# Refining a nanobody against a PTS subunit IIA

The target is the PTS lactose/cellobiose transporter subunit IIA from Holdemania.

Target sequence: MTAEQLEEICFQIITYAGEARSCFIEALRHAKDADKTKARALLAEGNQHLIEAEKVHMQLIQREANDEPVEIKMILMHAEDLMMSADTIHILIEELIPLL

Starting nanobody, numbered sequentially along the chain: EVQLVESGGGLVQPGGSLRLSCAASGFKFSRAWMSWVRQAPGKGLEWIGRISALGRTEYNPSLKSLVTISRDNSKNTLYLQMNSLRAEDTATYYCARLPLELAGYGYDDPSVLDYWGQGTTVTVSS

Here is the predicted structure of the unmutated complex.
């Protein structure tokens, strides 16, 4: 895998995971303001972004499965931690919104 | 070389509106998260908001009703629309870039921004 290919994959993961994370947090903000219709729309939008991030992330998994080593760089570590942050926040906010 | 150049500042009356522009060059603007930050005379830096590479915005809650951030990737230009301006909005306004390694978090600290414009001054006065 070239450095340019890795950067592009990481950019896509960061973009989609970041969008998802923002959607989930904004969904909570709307639920706090009693706008649960908007909150649910944002949860759905965020989940679609997270699915896209996971599809792109699978490309890295597939390359390692094919003995194409992936160099660990800060941008890759960031892409991984942002995706897990978005997933964790999604779970938490889905549990929190019914309590509001 | 990375360059960010703000424009559109000036004198505006209270209650007025102003649109600032930030011309970007020397990097892939369409891949960048961008922020607006301001500094009132004698005060510290205040984060205004950020826009993702795909156009999603997040704002400082105290300013959300007054500002709109947008981008035009075909012109490599970032915008800040300000409405219902007050005397306390008098400040130097900066555009700045967030490194991709920090993009996507809800970070609102100006210290993480890697490239800054020189700023454009907005004065709100009668």
């Amino acid at each position: 895998m070239t450095a340019e290919q890795l950067e592009e994959i990481c950019f896509q993961i960061i973009t989609y995971a970041g969008e998802a994370r923002s959607c989930f947090i904004e969904a909570l903000r709307h639920a706090k303001d009693a706008d649960k219709t908007k909150a649910r729309a944002l949860l759905a939008e965020g989940n679609q972004h997270l699915i896209e991030a996971e599809k792109v992330h699978m490309q890295l998994i597939q390359r390692e499965a094919n003995d194409e080593p992936v160099e660990i760089k800060m941008i890759l570590m960031h892409a991984e931690d942002l995706m897990m942050s978005a997933d964790t926040i999604h779970i938490l906010i889905e549990e929190l919104i019914p309590l509001l | 070389e990375v360059q960010l150049v703000e424009s559109g500042g000036g004198l505006v009356q209270p209650g007025g509106s102003l649109r600032l522009s930030c011309a970007a060059s020397g990097f892939k603007f369409s891949r960048a998260w961008m922020s607006w930050v301001r500094q009132a005379p004698g005060k510290g830096l205040e984060w205004i908001g950020r826009i993702s590479a795909l156009g999603r915005t997040e704002y400082n809650p105290s300013l959300k009703s007054l500002v709109t951030i947008s981008r035009d990737n075909s012109k490599n230009t970032l915008y800040l629309q300000m409405n219902s301006l007050r005397a306390e909005d008098t400040a130097t306004y900066y555009c700045a870039r967030l490194p991709l390694e920090l993009a996507g978090y809800g970070y609102d600290d100006p210290s993480v921004l890697d490239y800054w414009g020189q700023g454009t001054t907005v004065t709100v006065s009668s």

Every structure and binding outcome here is a prediction from a modelled interface, not a measurement.

## 1. W33->Y and G104->V

The nanobody carrying W33->Y in CDR1 and G104->V in CDR3 is predicted to bind more weakly than the starting sequence. W33 lies against target F11, I14 and T15, whereas the smaller tyrosine only grazes I14 and T15. V104 sits more firmly than glycine against target G18 and L82, but salt bridges to target E45 and R29 disappear. Either substitution could be responsible, and the starting design remains the parent sequence.

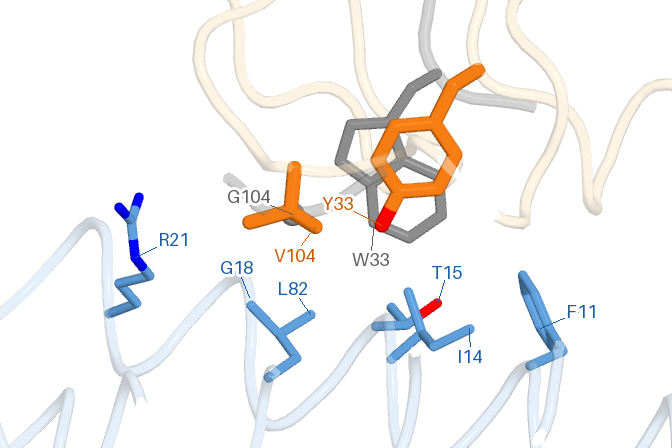
W33->Y and G104->V near target F11, I14, T15, G18 and L82, with old side chains gray, new ones orange and target residues blue. Only one of the repeated predictions is pictured each time, with dashes for its possible hydrogen bonds; some don't hold up in repeat predictions, and the text doesn't count them.

## 2. W33->S, A103->Q and Y105->L

Combining W33->S with the CDR3 substitutions A103->Q and Y105->L is predicted to be harmful. Serine loses the tryptophan's contacts, while Q103 simply preserves a backbone hydrogen bond to target H78. L105 still meets target H78 and L82 but gives up the tyrosine's contact with R21 and S85 and its hydrogen bonding to D81. Removing the large aromatic side chains probably leaves too much of the site uncovered.

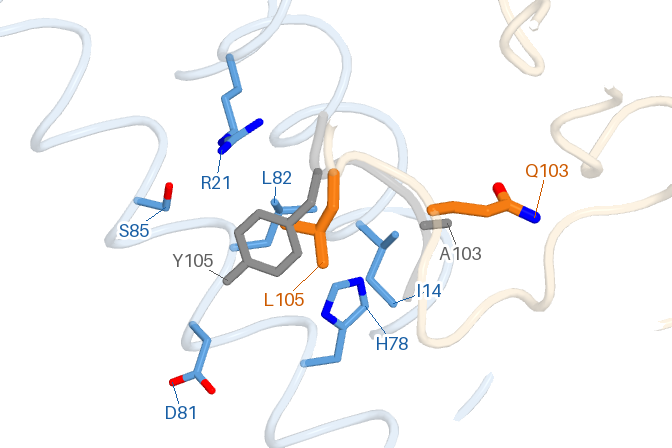
Y105->L and A103->Q beside target R21, H78, D81 and L82.

## 3. R31->F, E58->S and Y105->R

With R31->F in CDR1, E58->S in CDR2 and Y105->R, the modelled interface deteriorates. F31 keeps contact with target F11 but cannot form the salt bridge to E8, and S58 loses the one to target R29. R105 replaces the tyrosine's interactions with a positive charge near target R21, and the nanobody shifts on the target. Lost attraction and new repulsion may both contribute.

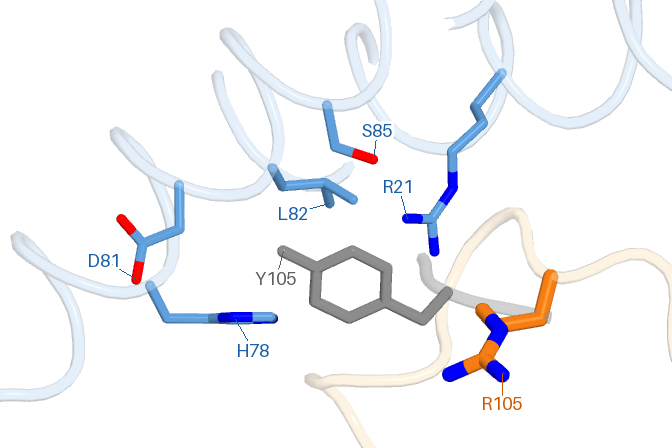
Y105->R among target R21, H78, D81, L82 and S85.

## 4. E101->G and Y105->F

The modelled interaction gets weaker with E101->G and Y105->F, both in CDR3. Glycine retains the backbone hydrogen bond to target H78 but has no side chain to lay against M74 and I75. Phenylalanine occupies much the same place as tyrosine, without hydrogen bonding to target D81. Both losses are plausible causes, and this variant cannot separate them.

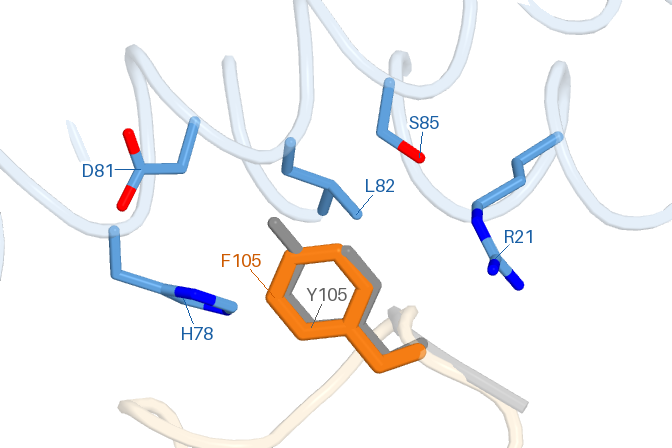
Y105->F with target R21, H78, D81 and L82.

## 5. E101->Q

On its own, E101->Q is predicted to be tolerated, leaving binding about the same. Glutamine rests against target M74 and I75 as glutamate does, and keeps the backbone hydrogen bond to H78. This suggests that the negative charge matters little here. The parent sequence is still the starting design.

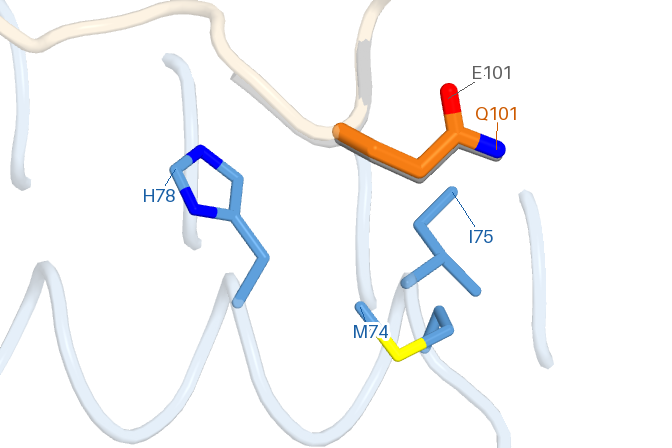
E101->Q next to target M74, I75 and H78.

## 6. M34->L, E58->Y and G106->Y

Together, M34->L in CDR1, E58->Y and G106->Y in CDR3 are predicted to be damaging. Y58 only brushes target R29, where glutamate forms a salt bridge. Neither L34 nor Y106 engages the target consistently, and nanobody W33 loses contact with target I14 and T15. The substitutions may disturb how the loops sit, though none can be singled out, and the variant is dropped.

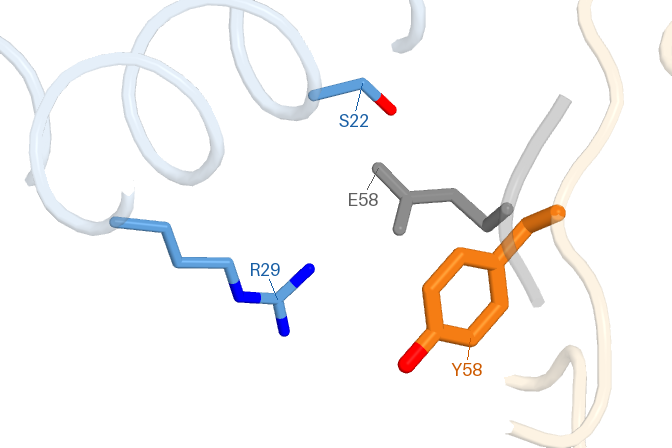
E58->Y near target S22 and R29.

## 7. L54->F and E58->Y

The CDR2 variant with L54->F and E58->Y is predicted to bind more tightly and becomes the parent sequence. L54 contacts target T15 and E19, and the larger phenylalanine also reaches the target's aromatic F11 and Y16. Y58 now lies along target S22 and E26 and hydrogen bonds to R29, removing a negative charge that sat close to E26.

Nanobody W33 and R50 gain hydrogen bonds to target T15 and S22, respectively, although nanobody R56 loses its salt bridge to target E19. Broader aromatic coverage of this helix probably explains the gain. E58->Y also appears in variant 6, so its fit seems to depend on the accompanying substitutions.

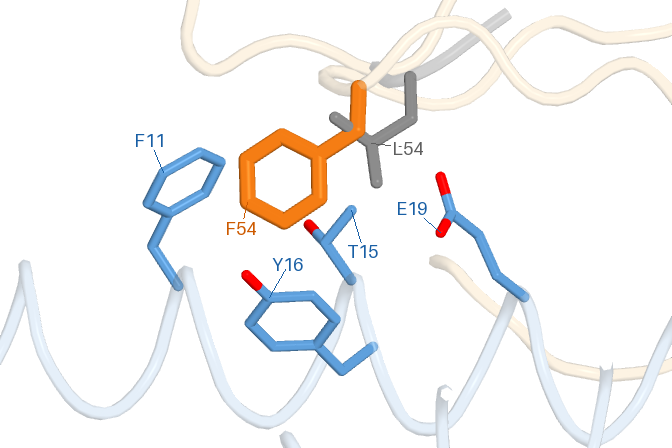
L54->F against target F11, T15, Y16 and E19.

## 8. F54->T

The single substitution F54->T is predicted to be severely damaging. F54 spans target F11, T15, Y16 and E19, but with threonine the nanobody cannot be placed reliably, so its new contacts are unknown. A short, polar side chain presumably cannot cover the surface that leucine covers in part and phenylalanine more fully. F54 stays.

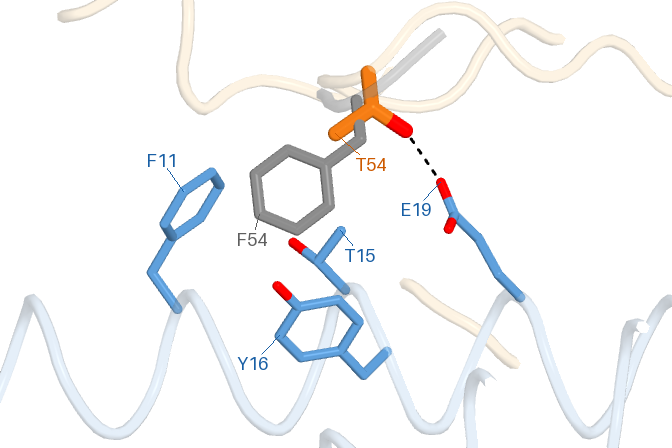
F54->T with target F11, T15, Y16 and E19.

## 9. G104->S

With G104->S, the modelled interaction gets weaker. Glycine lightly touches target G18, R21 and L82, while serine presses against L82 and makes a backbone hydrogen bond to R21. Nearby in the nanobody, however, L100 loses target I75, and A103 and Y105 lose hydrogen bonds to target H78 and D81. Even a small side chain may displace the loop, which would also fit the valine in variant 1. Glycine is retained.

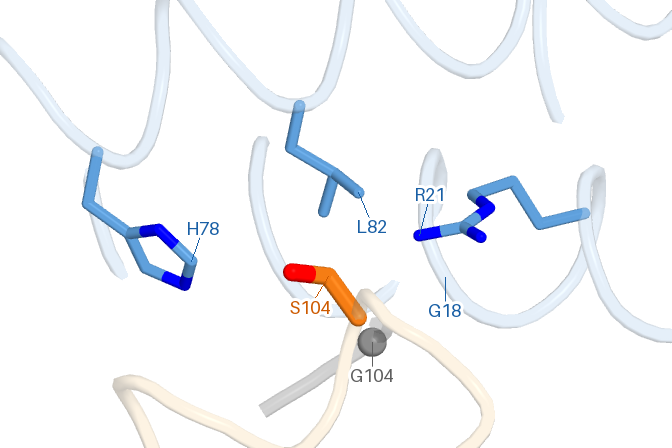
G104->S among target G18, R21, H78 and L82.

## 10. E101->L, L102->F and V112->A

The modelled interface improves with E101->L, L102->F and V112->A in CDR3, and all are carried forward. In the parent sequence, E101 now offers only its backbone hydrogen bond to target H78. Leucine keeps that bond and settles against target M74, I75 and H78, a largely nonpolar patch suited to a hydrocarbon side chain.

Nanobody position 102 only skims H78 before and after, and position 112 has no lasting target contact. L101 is therefore the likeliest contributor, although it is not tested alone. The gain comes despite the loss of a hydrogen bond from nanobody Y105 to target D81.

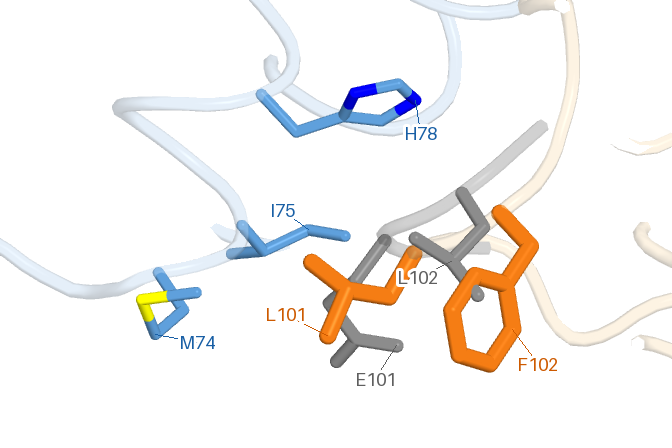
E101->L and L102->F beside target M74, I75 and H78.

## 11. F29->I

The CDR1 substitution F29->I is predicted to be harmful, so the parent sequence stands. Neither side chain makes a persistent target contact. Nanobody W33 trades its hydrogen bond to target T15 and its contact with G18 for contact with F11 and I14, and nanobody R50 loses its hydrogen bond to target S22. The effect appears indirect, perhaps through altered support of CDR1.

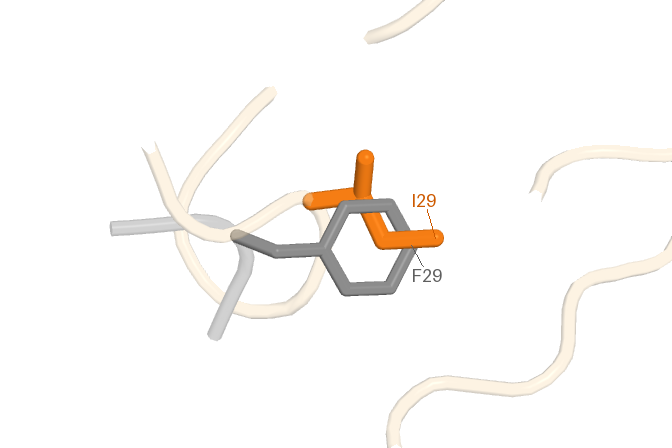
F29->I, with no target residue near enough to be drawn.

## 12. W33->L and R50->T

A variant with W33->L and the CDR2 substitution R50->T is predicted to bind much more weakly. W33 hydrogen bonds to target T15 and covers G18, where the absence of a side chain leaves room for a broad ring. R50 hydrogen bonds to target S22. Neither replacement maintains contact, probably because both are too short, and the pair is discarded.

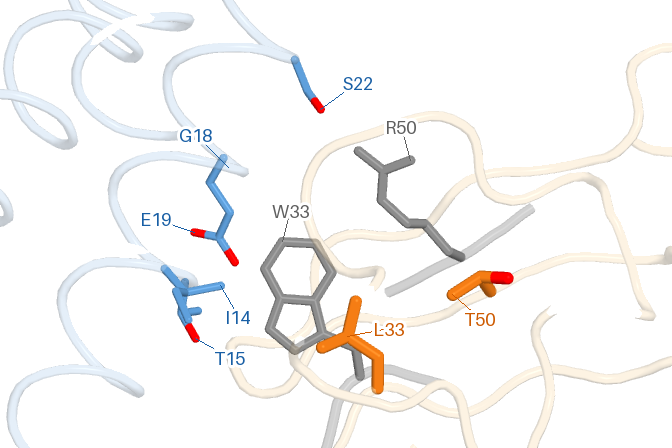
W33->L and R50->T facing target T15, G18, E19 and S22.

## 13. L98->I

At the base of CDR3, L98->I is predicted to be advantageous and joins the parent sequence. Neither residue consistently touches the target, so the contacts do not explain the gain. One possibility is that the beta-branched isoleucine steadies the loop.

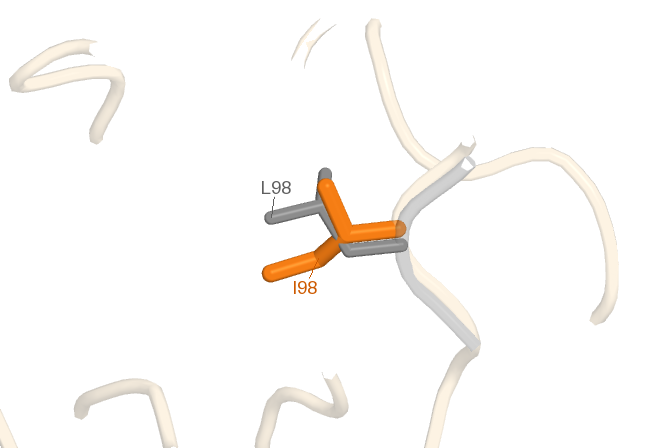
L98->I, with no target residue close enough to show.

## 14. G55->D and L101->T

The modelled interface deteriorates sharply with G55->D in CDR2 and L101->T, and neither is kept. Threonine makes a backbone hydrogen bond to target H78 but loses leucine's nonpolar contact with M74 and I75. D55, like glycine, only grazes target E19, yet it brings a like charge toward that residue and may strain the turn. Nanobody Y58 also loses contact with target S22. Since glutamate at position 101 also lacked the nonpolar contact just before variant 10, D55 may well share responsibility.

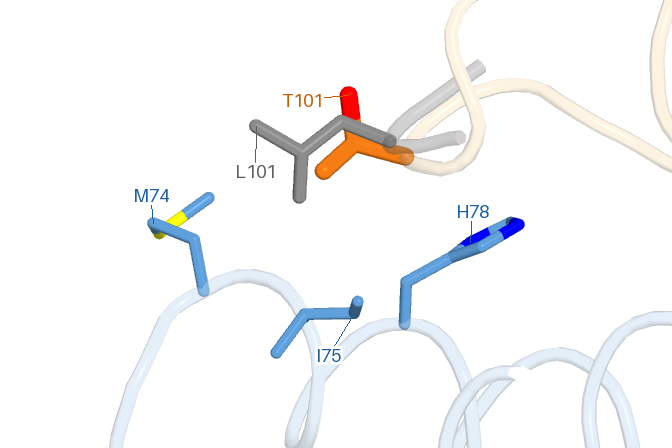
L101->T next to target M74, I75 and H78.

## 15. F29->I, R56->Q and P110->I

With F29->I, R56->Q in CDR2 and P110->I in CDR3, the modelled interaction gets stronger, giving a new parent sequence. R56 contacts target E19 and C23 and forms salt bridges with E26 and E45. Glutamine gives up those bridges but stays against E19 and hydrogen bonds to its backbone. Nanobody Y105 also gains a backbone hydrogen bond to target R21.

Exposed salt bridges often contribute little, which may make this exchange affordable. Positions 29 and 110 have no stable target contact before or after, and the source of the gain is unresolved. F29->I alone is predicted to be harmful in variant 11, so it may be carried along without helping.

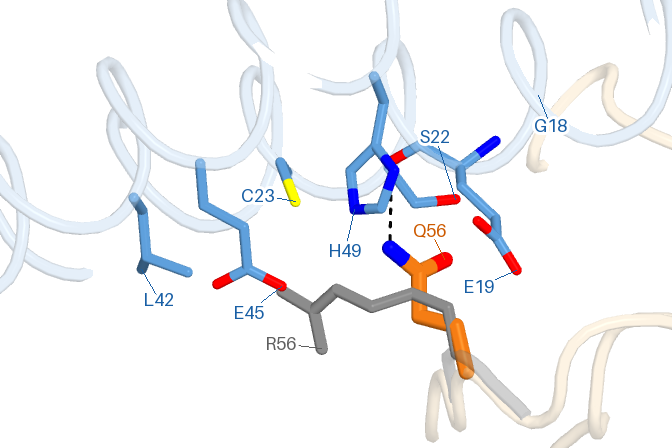
R56->Q near target E19, S22, C23 and E45.

## 16. S52->R and Y58->D

The CDR2 pair S52->R and Y58->D is predicted to be very harmful and is rejected. R52 replaces serine's hydrogen bond to target E19 with a salt bridge and also bonds to S22. Meanwhile, nanobody R50 loses its bond to S22, and W33 loses its bond to target T15 and contact with G18. D58 forfeits the tyrosine's contacts with target S22, E26 and R29. Crowding by arginine and removal of the ring could both matter.

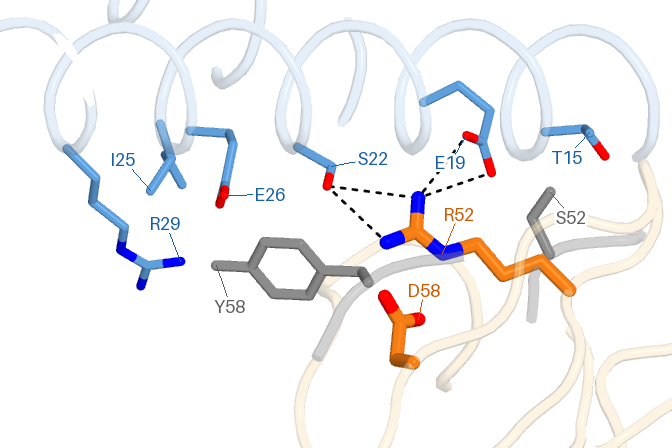
S52->R and Y58->D along target T15, E19, S22, E26 and R29.

## The final design and what the target wants

Variant 15 is the best design overall and is predicted to bind far more tightly than the starting nanobody. It carries F29->I, L54->F, R56->Q, E58->Y, L98->I, E101->L, L102->F, P110->I and V112->A.

Final sequence: EVQLVESGGGLVQPGGSLRLSCAASGFKISRAWMSWVRQAPGKGLEWIGRISAFGQTYYNPSLKSLVTISRDNSKNTLYLQMNSLRAEDTATYYCARIPLLFAGYGYDDISALDYWGQGTTVTVSS

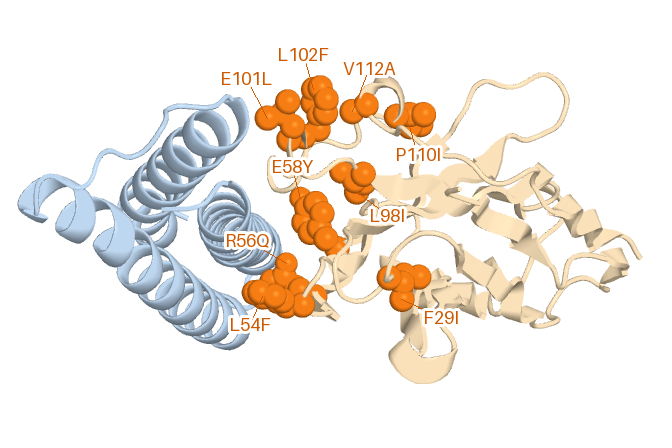
The final complex, with the target pale blue, the nanobody pale orange and side chains that differ from the start as orange spheres.

Along the target's helical surface from E8 to R29, the predictions favor aromatic side chains supported by polar contacts. Nanobody F54 covers target F11, Q12, T15, Y16 and E19, and has the clearest evidence from a single substitution. Nanobody W33 lies over target T15 and G18, and Y58 reaches target S22, E26 and R29. Around these rings, nanobody R31 pairs with target E8, R50 with target S22, and S52 and Q56 with target E19.

At target M74, I75, H78 and L82, the predictions favor nonpolar side chains at nanobody positions 100 and 101, a CDR3 backbone that hydrogen bonds to H78, glycine at 104 and tyrosine at 105. They also prefer isoleucine to leucine at 98, outside the contact surface.

The predictions disfavor a small polar residue at 54 and a side chain at 104. Combined substitutions also argue, less directly, against shrinking W33 or R50, replacing Y105, putting arginine at 52, or placing aspartate at 55 or 58 near the target's acidic E19 and E26. Several variants gain a contact and are still predicted to bind more weakly, so each new interaction must be weighed against those its neighbours lose.